Designing a minibinder against a CesT family chaperone

The target is a CesT family type III secretion system chaperone from Chitinimonas sp. DQS-5.

Target sequence: MQAFDHLNSVIQQLGQRNQIANITLAADGSFGLQLVSGTEVSGELQDDVLYLYGIVAPLPLQSAQRQKIFEILLEANCLGIGTAGGVLSIHQGNQSIIYHLALIPESLDVSTLELALHSVAEHCESYLAVINQRLSQAPSPASDIRFVPPAMLIPV

Starting binder sequence: MRIRPPYRDETLAQRLMRQRLELDARTLRPYLHSDDPELRRLARLFARLFEEFIAVSNEISSGERDRRLEAIARISYRIRELIEERKRERQ

Predicted starting complex, target first:
């Protein structure tokens, strides 16, 4: 499996560059990294395509807010213009908004993989902010939005 | 940059759910001290079960991981429902 072996090699080099011992691709083609911001970025190799992804936010429970989020995601995905070639989506099973980037593993090296990981994390954080701003423009008070992002909550 | 080691035999669905529940753990932390006793009880139950899960996740079977993740996710969903109910009651 050429994509698996190449990706595993790149991931091992990423570990060496970042002084992380024994980073390898799991047998199912997956890996996960937590960036310094606290945002987790995961990778999944499926049919020779690497999907890098992160969770943007939980999907809200209220129907009107869900509908507004669907519109925001569709607008952002239009022609890939607002997503830098990635995709915003929802995962019904865990009621989450996800951003992912699809990459060809054989075209990656350590530097481009590292840039892609940071790009996914930055887009997750940026779209969370966009969603929070857009939902705060509804007639409901802005305090209803504070359910969504953990980074916007200050623990006691 | 910090690596989180892959959990043994974790499926994609399990990884997505664990990653979501990590987000929930941060989001629901303030409810550990909620004045609402039901919210406080559920938030504390969530935190306890998720910490137990993380502690054993590399040692349990994939089927047991599924069962624990689903149970924890149901608690998270119930907490979010209750929060919305309390908001409607106050308005």
């Amino acid at each position: 499996m050429q994509a698996f072996d190449h990706l595993n090699s790149v991931i091992q080099q990423l570990g060496q560059r970042n002084q992380i011992a024994n980073i390898t691709l799991a047998a199912d083609g997956s890996f996960g990294l937590q960036l310094v911001s606290g945002t987790e970025v995961s990778g999944e190799l499926q049919d020779d395509v690497l999907y890098l992804y992160g969770i943007v936010a939980p999907l809200p429970l209220q129907s009107a807010q869900r509908q507004k989020i669907f519109e925001i995601l569709l607008e952002a995905n239009c022609l890939g213009i607002g997503t830098a070639g990635g995709v915003l989506s929802i995962h019904q099973g865990n009621q989450s908004i996800i951003y992912h980037l699809a990459l060809i593993p054989e075209s990656l090296d350590v530097s481009t993989l590292e840039l892609a990981l940071h790009s996914v994390a930055e887009h997750c954080e940026s779209y969370l902010a966009v969603i929070n701003q857009r939902l705060s423009q509804a007639p409901s008070p802005a305090s209803d939005i504070r359910f969504v992002p953990p980074a916007m909550l200050i623990p006691v | 940059m910090r690596i989180r080691p892959p959990y043994r035999d974790e499926t994609l669905a399990q990884r997505l759910m664990r990653q979501r529940l990590e987000l929930d753990a941060r989001t629901l932390r303030p409810y550990l001290h909620s004045d609402d006793p039901e919210l406080r009880r559920l938030a504390r139950l969530f935190a306890r079960l998720f910490e137990e899960f993380i502690a054993v996740s590399n040692e349990i079977s994939s089927g047991e991981r599924d069962r624990r993740l689903e149970a924890i996710a149901r608690i998270s969903y119930r907490i979010r429902e209750l929060i919305e109910e309390r908001k409607r009651e106050r308005q």

Every structure and binding effect here is a computed estimate, presumably reasonable but never measured.

1. Binder Arg20, in helix 1, lies against target Ile55 and Pro58 and hydrogen-bonds to the backbone of Asn94 and Gln95. Binder Tyr77, in helix 3, rests on target Leu61. After Arg20Gln and Tyr77Val, how well does the candidate bind? Result: Probably far less well than the starting design, which remains the baseline. No reliable complex emerges. Both side chains shorten and may fall short of their partners, but their effects cannot be separated.

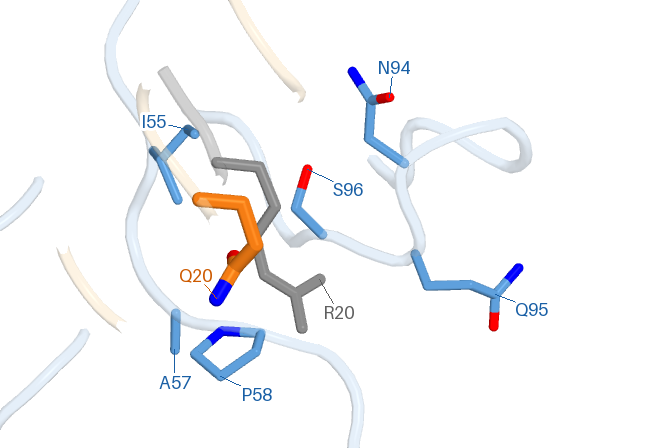
Arg20Gln beside target Ile55, Pro58, Asn94 and Gln95, with the old side chain gray, the new one orange and target residues blue. The close-ups each come from a single predicted structure, whose polar contacts are dashed; the discussion ignores those that don't recur across predictions.

2. Binder Leu12, in helix 1, touches target Glu44. What is the expected effect of Leu12Pro? Result: It is expected to enhance binding and becomes the baseline. Pro12 meets target Asp28 and the binder shifts: Arg2 moves its backbone hydrogen bond from target Gln34 to Val36, while Arg15 loses its salt bridge to target Asp28. Proline restricts the backbone and may favor this new seating.

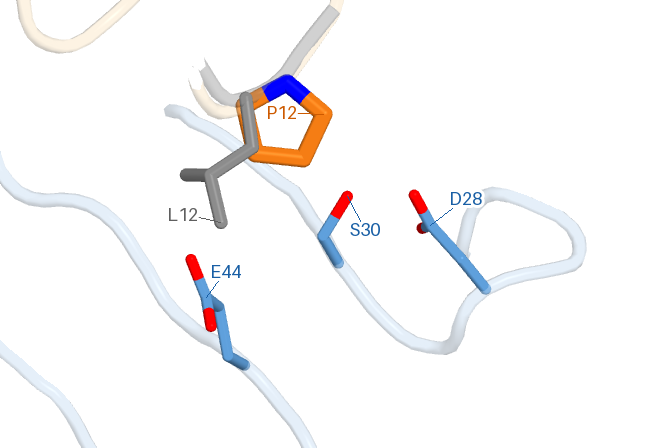
Leu12Pro near target Asp28 and Glu44, with the old binder overlaid on the new pose.

3. In helix 1, binder Met17 grazes target Asn94, and binder Arg18 forms a salt bridge with target Glu40. Should we expect Met17Leu with Arg18Lys to improve the binder? Result: No, expect a decline, so the baseline stays. Leu17 still only grazes, and Lys18 finds no lasting partner. The lost salt bridge is a plausible cause, since lysine keeps the charge but has less reach.

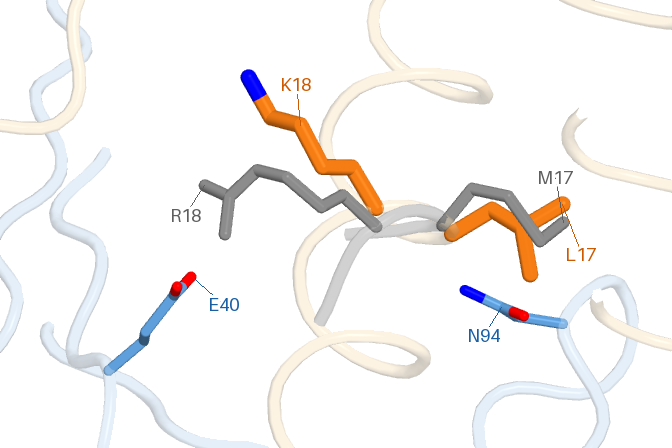
Met17Leu and Arg18Lys with target Glu40 and Asn94.

4. Binder Arg20 now contacts target Pro58 and hydrogen-bonds to Ser96 and the backbone of Asn94 and Gln95. Is Arg20Asn a downgrade? Result: Yes, a large predicted downgrade, and it is dropped. The candidate has no dependable placement. This lone mutation shows that position 20 matters, probably because asparagine cannot match arginine's length and multiple hydrogen-bond donors.

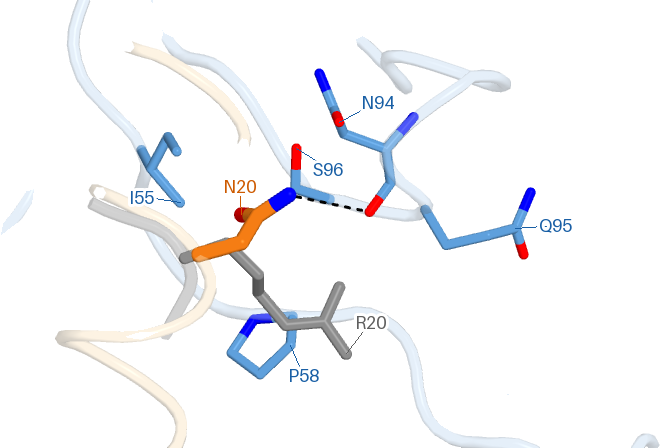
Arg20Asn beside target Pro58, Asn94, Gln95 and Ser96.

5. Binder Arg80, in helix 3, lies against target Pro58 and Leu61 and hydrogen-bonds to the Leu59 backbone, while binder Arg20 engages target Asn94 to Ser96. How does the candidate bind after Arg20Thr and Arg80Tyr? Result: Probably much less well, and neither is kept. Its position on the target is uncertain. Losing Arg20 could suffice to explain this, so little is learned about Tyr80.

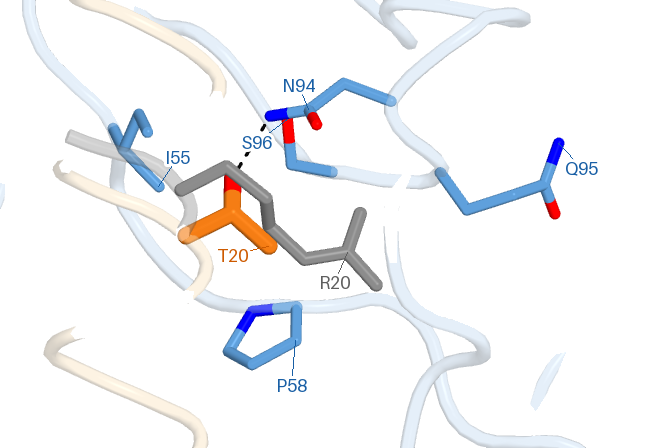
Arg20Thr beside target Pro58, Asn94, Gln95 and Ser96.

6. Binder Arg4, in the N-terminal loop, shares a backbone hydrogen bond with target Gln34. What should Arg4Lys do to binding? Result: It is expected to strengthen binding and joins the baseline. Lys4 rests against target Gln34 in place of that bond. The charge is unchanged, and the contacts do not clearly explain the gain.

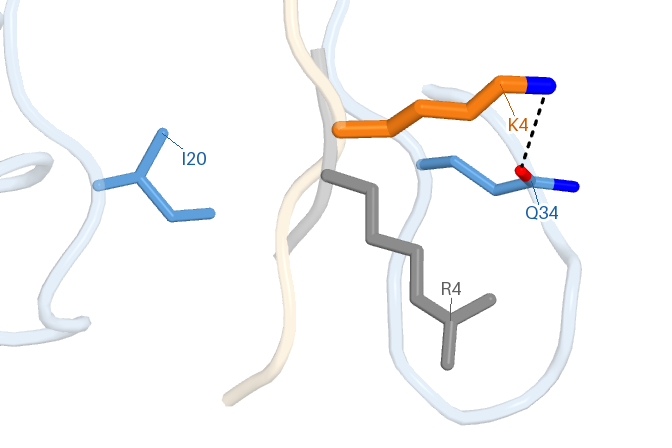
Arg4Lys with target Ile20 and Gln34.

7. In helix 3, binder Glu81 and Glu84 brush target Leu61 and Gln62, respectively. Would Glu81Asp with Glu84Asp bring an improvement? Result: No, a decline is predicted, and the baseline holds. Both aspartates remain marginal contacts, and binder Tyr77 loses target Leu61. Aspartate suits helices less well than glutamate, which may unsettle this patch.

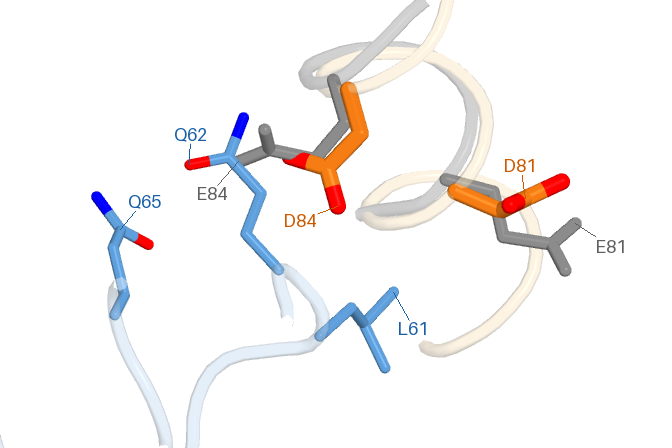
Glu81Asp and Glu84Asp near target Leu61 and Gln62.

8. Binder Pro5, in the N-terminal loop, touches target Ile20, while binder Arg26, in helix 1, has no consistent partner. Is Pro5Val with Arg26Lys a step down? Result: No, it is a predicted upgrade, and both are carried forward. Val5 contacts target Ile23, and binder Pro6 gains target Leu33 and Gln34. Lys26 stays unengaged, so a better-fitting loop is the likelier explanation, though neither mutation is tested alone.

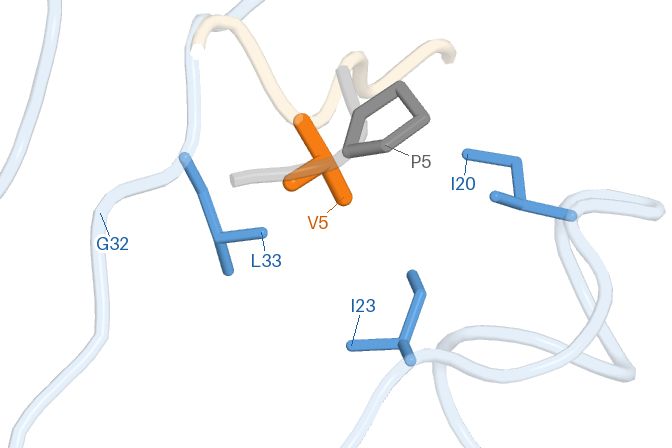
Pro5Val among target Ile20, Ile23, Gly32 and Leu33.

9. Binder Lys4 pairs its backbone with target Gln34, and binder Glu81 skims target Leu61. How well does the candidate bind with Lys4Asp and Glu81Asp? Result: Probably less well, so both are discarded. Asp4 retains the backbone bond and Asp81 rests on target Leu61, but binder Pro6 loses target Leu33 and Gln34. Reversing the charge may disturb the loop, although Glu81Asp also features in candidate 7 and could contribute.

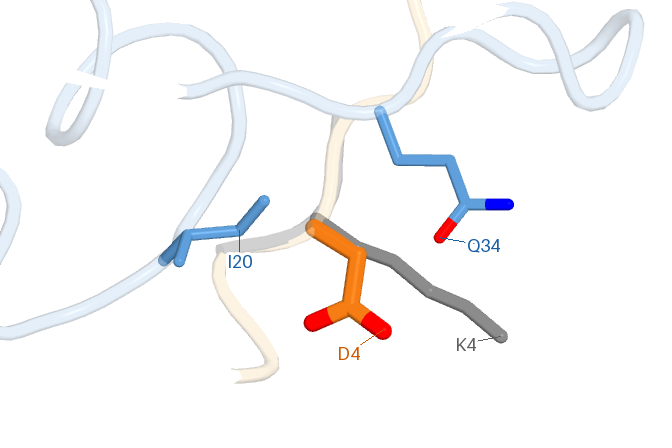
Lys4Asp with target Ile20 and Gln34.

10. Binder Arg20 hydrogen-bonds to target Asn94, Gln95 and Ser96, while binder Arg80 now only brushes target Leu59 and Leu61. What is the expected effect of Arg20Glu with Arg80Ile? Result: They are expected to diminish binding sharply and are not retained. Glu20 keeps the bond to target Ser96 and gains a salt bridge with Arg146, and Ile80 contacts target Leu61. However, the bonds to the target backbone vanish, presumably because glutamate cannot donate hydrogen bonds to carbonyl oxygens.

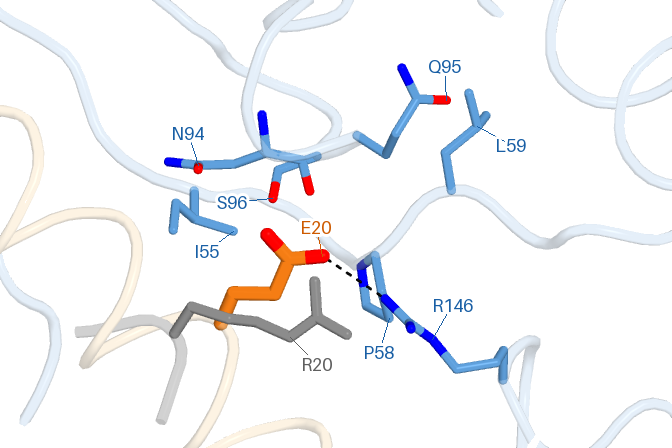
Arg20Glu with target Asn94, Gln95, Ser96 and Arg146.

11. Binder Arg20 spans target Pro58 and Asn94 to Ser96, and binder Tyr77 leans on target Leu61. Should Arg20Val with Tyr77Met improve the binder? Result: No, expect a steep decline, leaving the baseline unchanged. No trustworthy arrangement is found. Valine's short side chain offers no hydrogen bonds, which probably accounts for this and masks any effect of Met77.

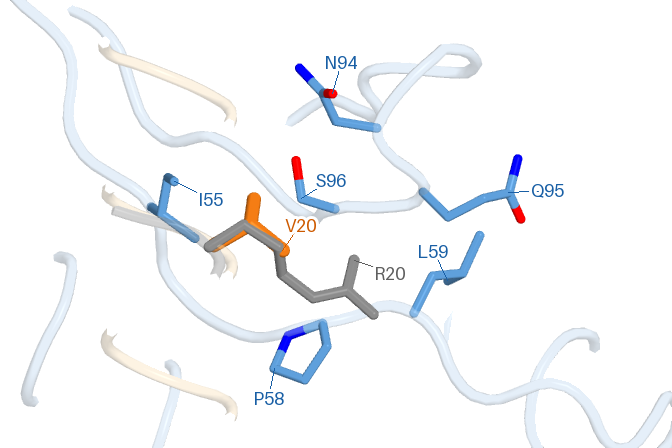
Arg20Val beside target Pro58, Asn94, Gln95 and Ser96.

12. Binder Arg20 both packs against target Pro58 and bonds to Asn94 through Ser96, while binder Glu81 lightly touches target Leu61. Does Arg20Met with Glu81Gln count as a downgrade? Result: Yes, a large one is predicted, and both are set aside. Met20 lies against target Ile55, Pro58 and Ser96 without hydrogen bonds, and Gln81 remains peripheral. A long, nonpolar side chain apparently cannot replace arginine's polar tip.

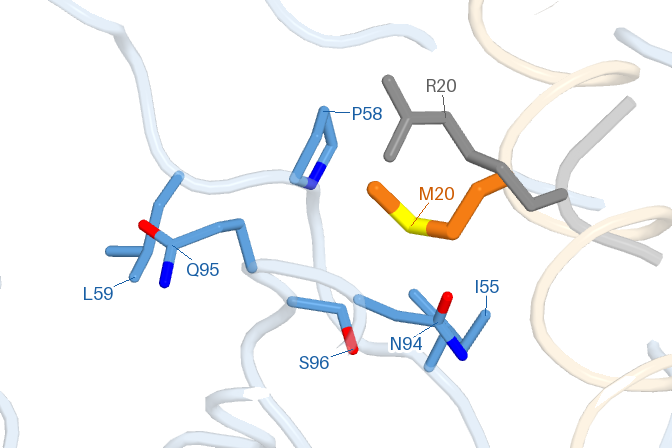
Arg20Met against target Ile55, Pro58 and Ser96.

13. Binder Leu16, in helix 1, nestles against target Ile55, His91 and Asn94, and its backbone hydrogen-bonds to Asn94. How does the candidate bind after Leu16Lys? Result: Probably less well, so leucine stays. Lys16 holds no stable contact. This partly hydrophobic site likely accommodates a branched, nonpolar side chain better than a charge that prefers water.

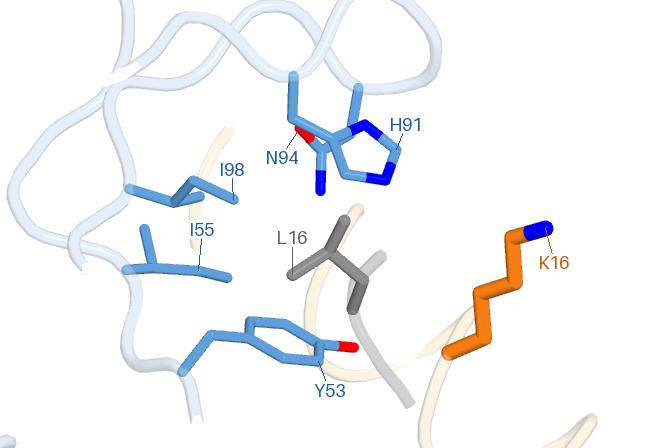
Leu16Lys near target Tyr53, Ile55, His91, Asn94 and Ile98.

14. Binder Ile3, in the N-terminal loop, contacts target Leu14, Asn18, Leu33 and Leu35, while binder Pro12 meets target Asp28 and Glu44. What should Ile3Val with Pro12Arg do? Result: They are expected to weaken binding greatly, and neither is adopted. Arg12 forms a salt bridge with target Glu44, but the binder shifts. Val3 moves to target Ile20 and Ile23, and binder Arg2 returns from target Val36 to Gln34. This resembles the starting arrangement, suggesting that the benefit of Pro12 is undone, though the smaller Val3 may also contribute.

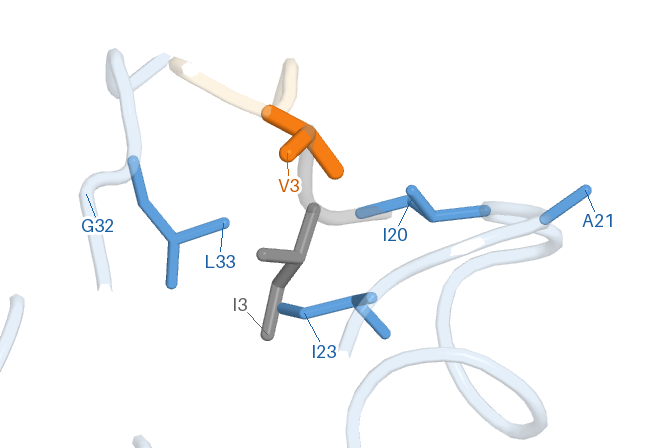
Ile3Val near target Ile20, Ile23 and Leu33, with the old binder overlaid on the new pose.

15. Binder Lys4 makes a backbone bond with target Gln34, and binder Val5 touches target Ile23. Should we expect improvement from Lys4Arg with Val5Glu? Result: No, expect a decline, and the baseline stands. Arg4 adds contacts with target Gln34 and Glu5 meets target Ile20, but binder Pro6 loses target Leu33 and Gln34. Either reversing candidate 6 or placing an acid beside hydrophobic residues could be responsible.

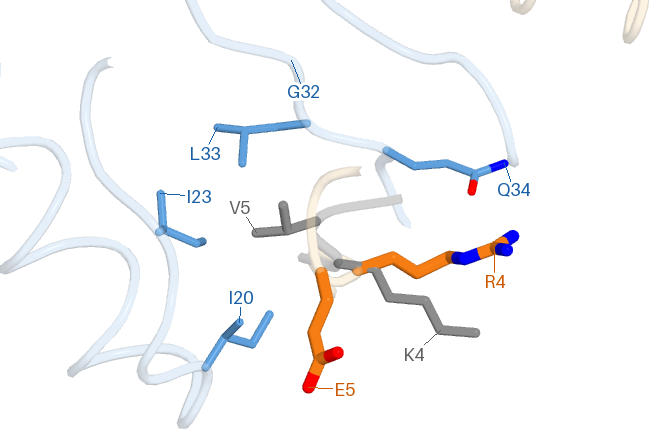
Lys4Arg and Val5Glu with target Ile20, Ile23, Leu33 and Gln34.

16. Binder Arg2 contacts target Val36 and pairs with its backbone, while binder Glu84 currently has no regular partner. Is Arg2Leu with Glu84Val a downgrade? Result: No, an upgrade is predicted, and both enter the baseline. Leu2 takes over the site at target Leu14, Asn18 and Leu35 from binder Ile3. Binder Met1 and Ile3 now pair their backbones with target Val36 and Gln34, respectively, and Val84 touches target Gln62. Burying leucine while aligning the loop along the target strand plausibly helps, but Val84 may share the credit.

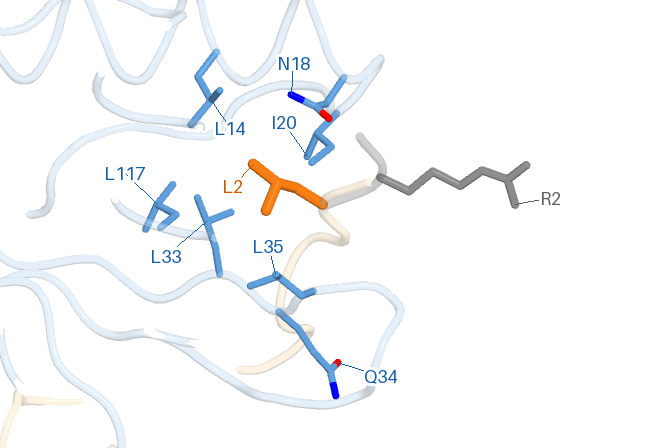
Arg2Leu among target Leu14, Asn18, Leu33, Gln34 and Leu35.

Candidate 16 is the best design overall, with a confidently modelled interface and far better predicted binding than the start. It carries Arg2Leu, Arg4Lys, Pro5Val, Leu12Pro, Arg26Lys and Glu84Val.

Final binder sequence: MLIKVPYRDETPAQRLMRQRLELDAKTLRPYLHSDDPELRRLARLFARLFEEFIAVSNEISSGERDRRLEAIARISYRIRELIVERKRERQ

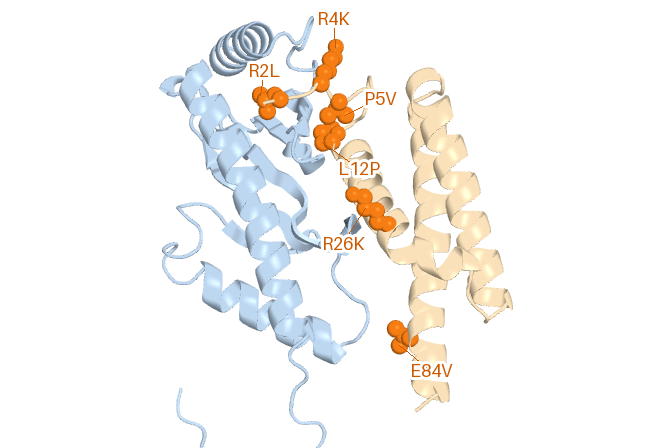
The final complex, with the target pale blue, the binder pale orange and side chains that differ from the start as orange spheres.

Above all, the predictions favor arginine at binder position 20, reaching the backbone of target Asn94 and Gln95. Every candidate that replaces it fares far worse. Nearby in helix 1, they favor nonpolar Leu16 against target Tyr53, Ile55, His91 and Ile98, proline at position 12, and probably Arg18 paired with target Glu40.

In the binder's N-terminal loop, they favor backbone pairing with target Gln34 and Val36, hydrophobic side chains at positions 2, 3 and 5, and lysine at 4. Helix 3 adds contacts from Tyr77, Arg80 and Val84 to target Leu61 and Gln62, though none of these positions is tested alone.

They argue against lysine at binder position 16 and, more tentatively, against acids at 4 and 5 or aspartate at 81 and 84. Nor does a new salt bridge appear to compensate when the target's backbone loses its partner or the binder slips from its favored seating.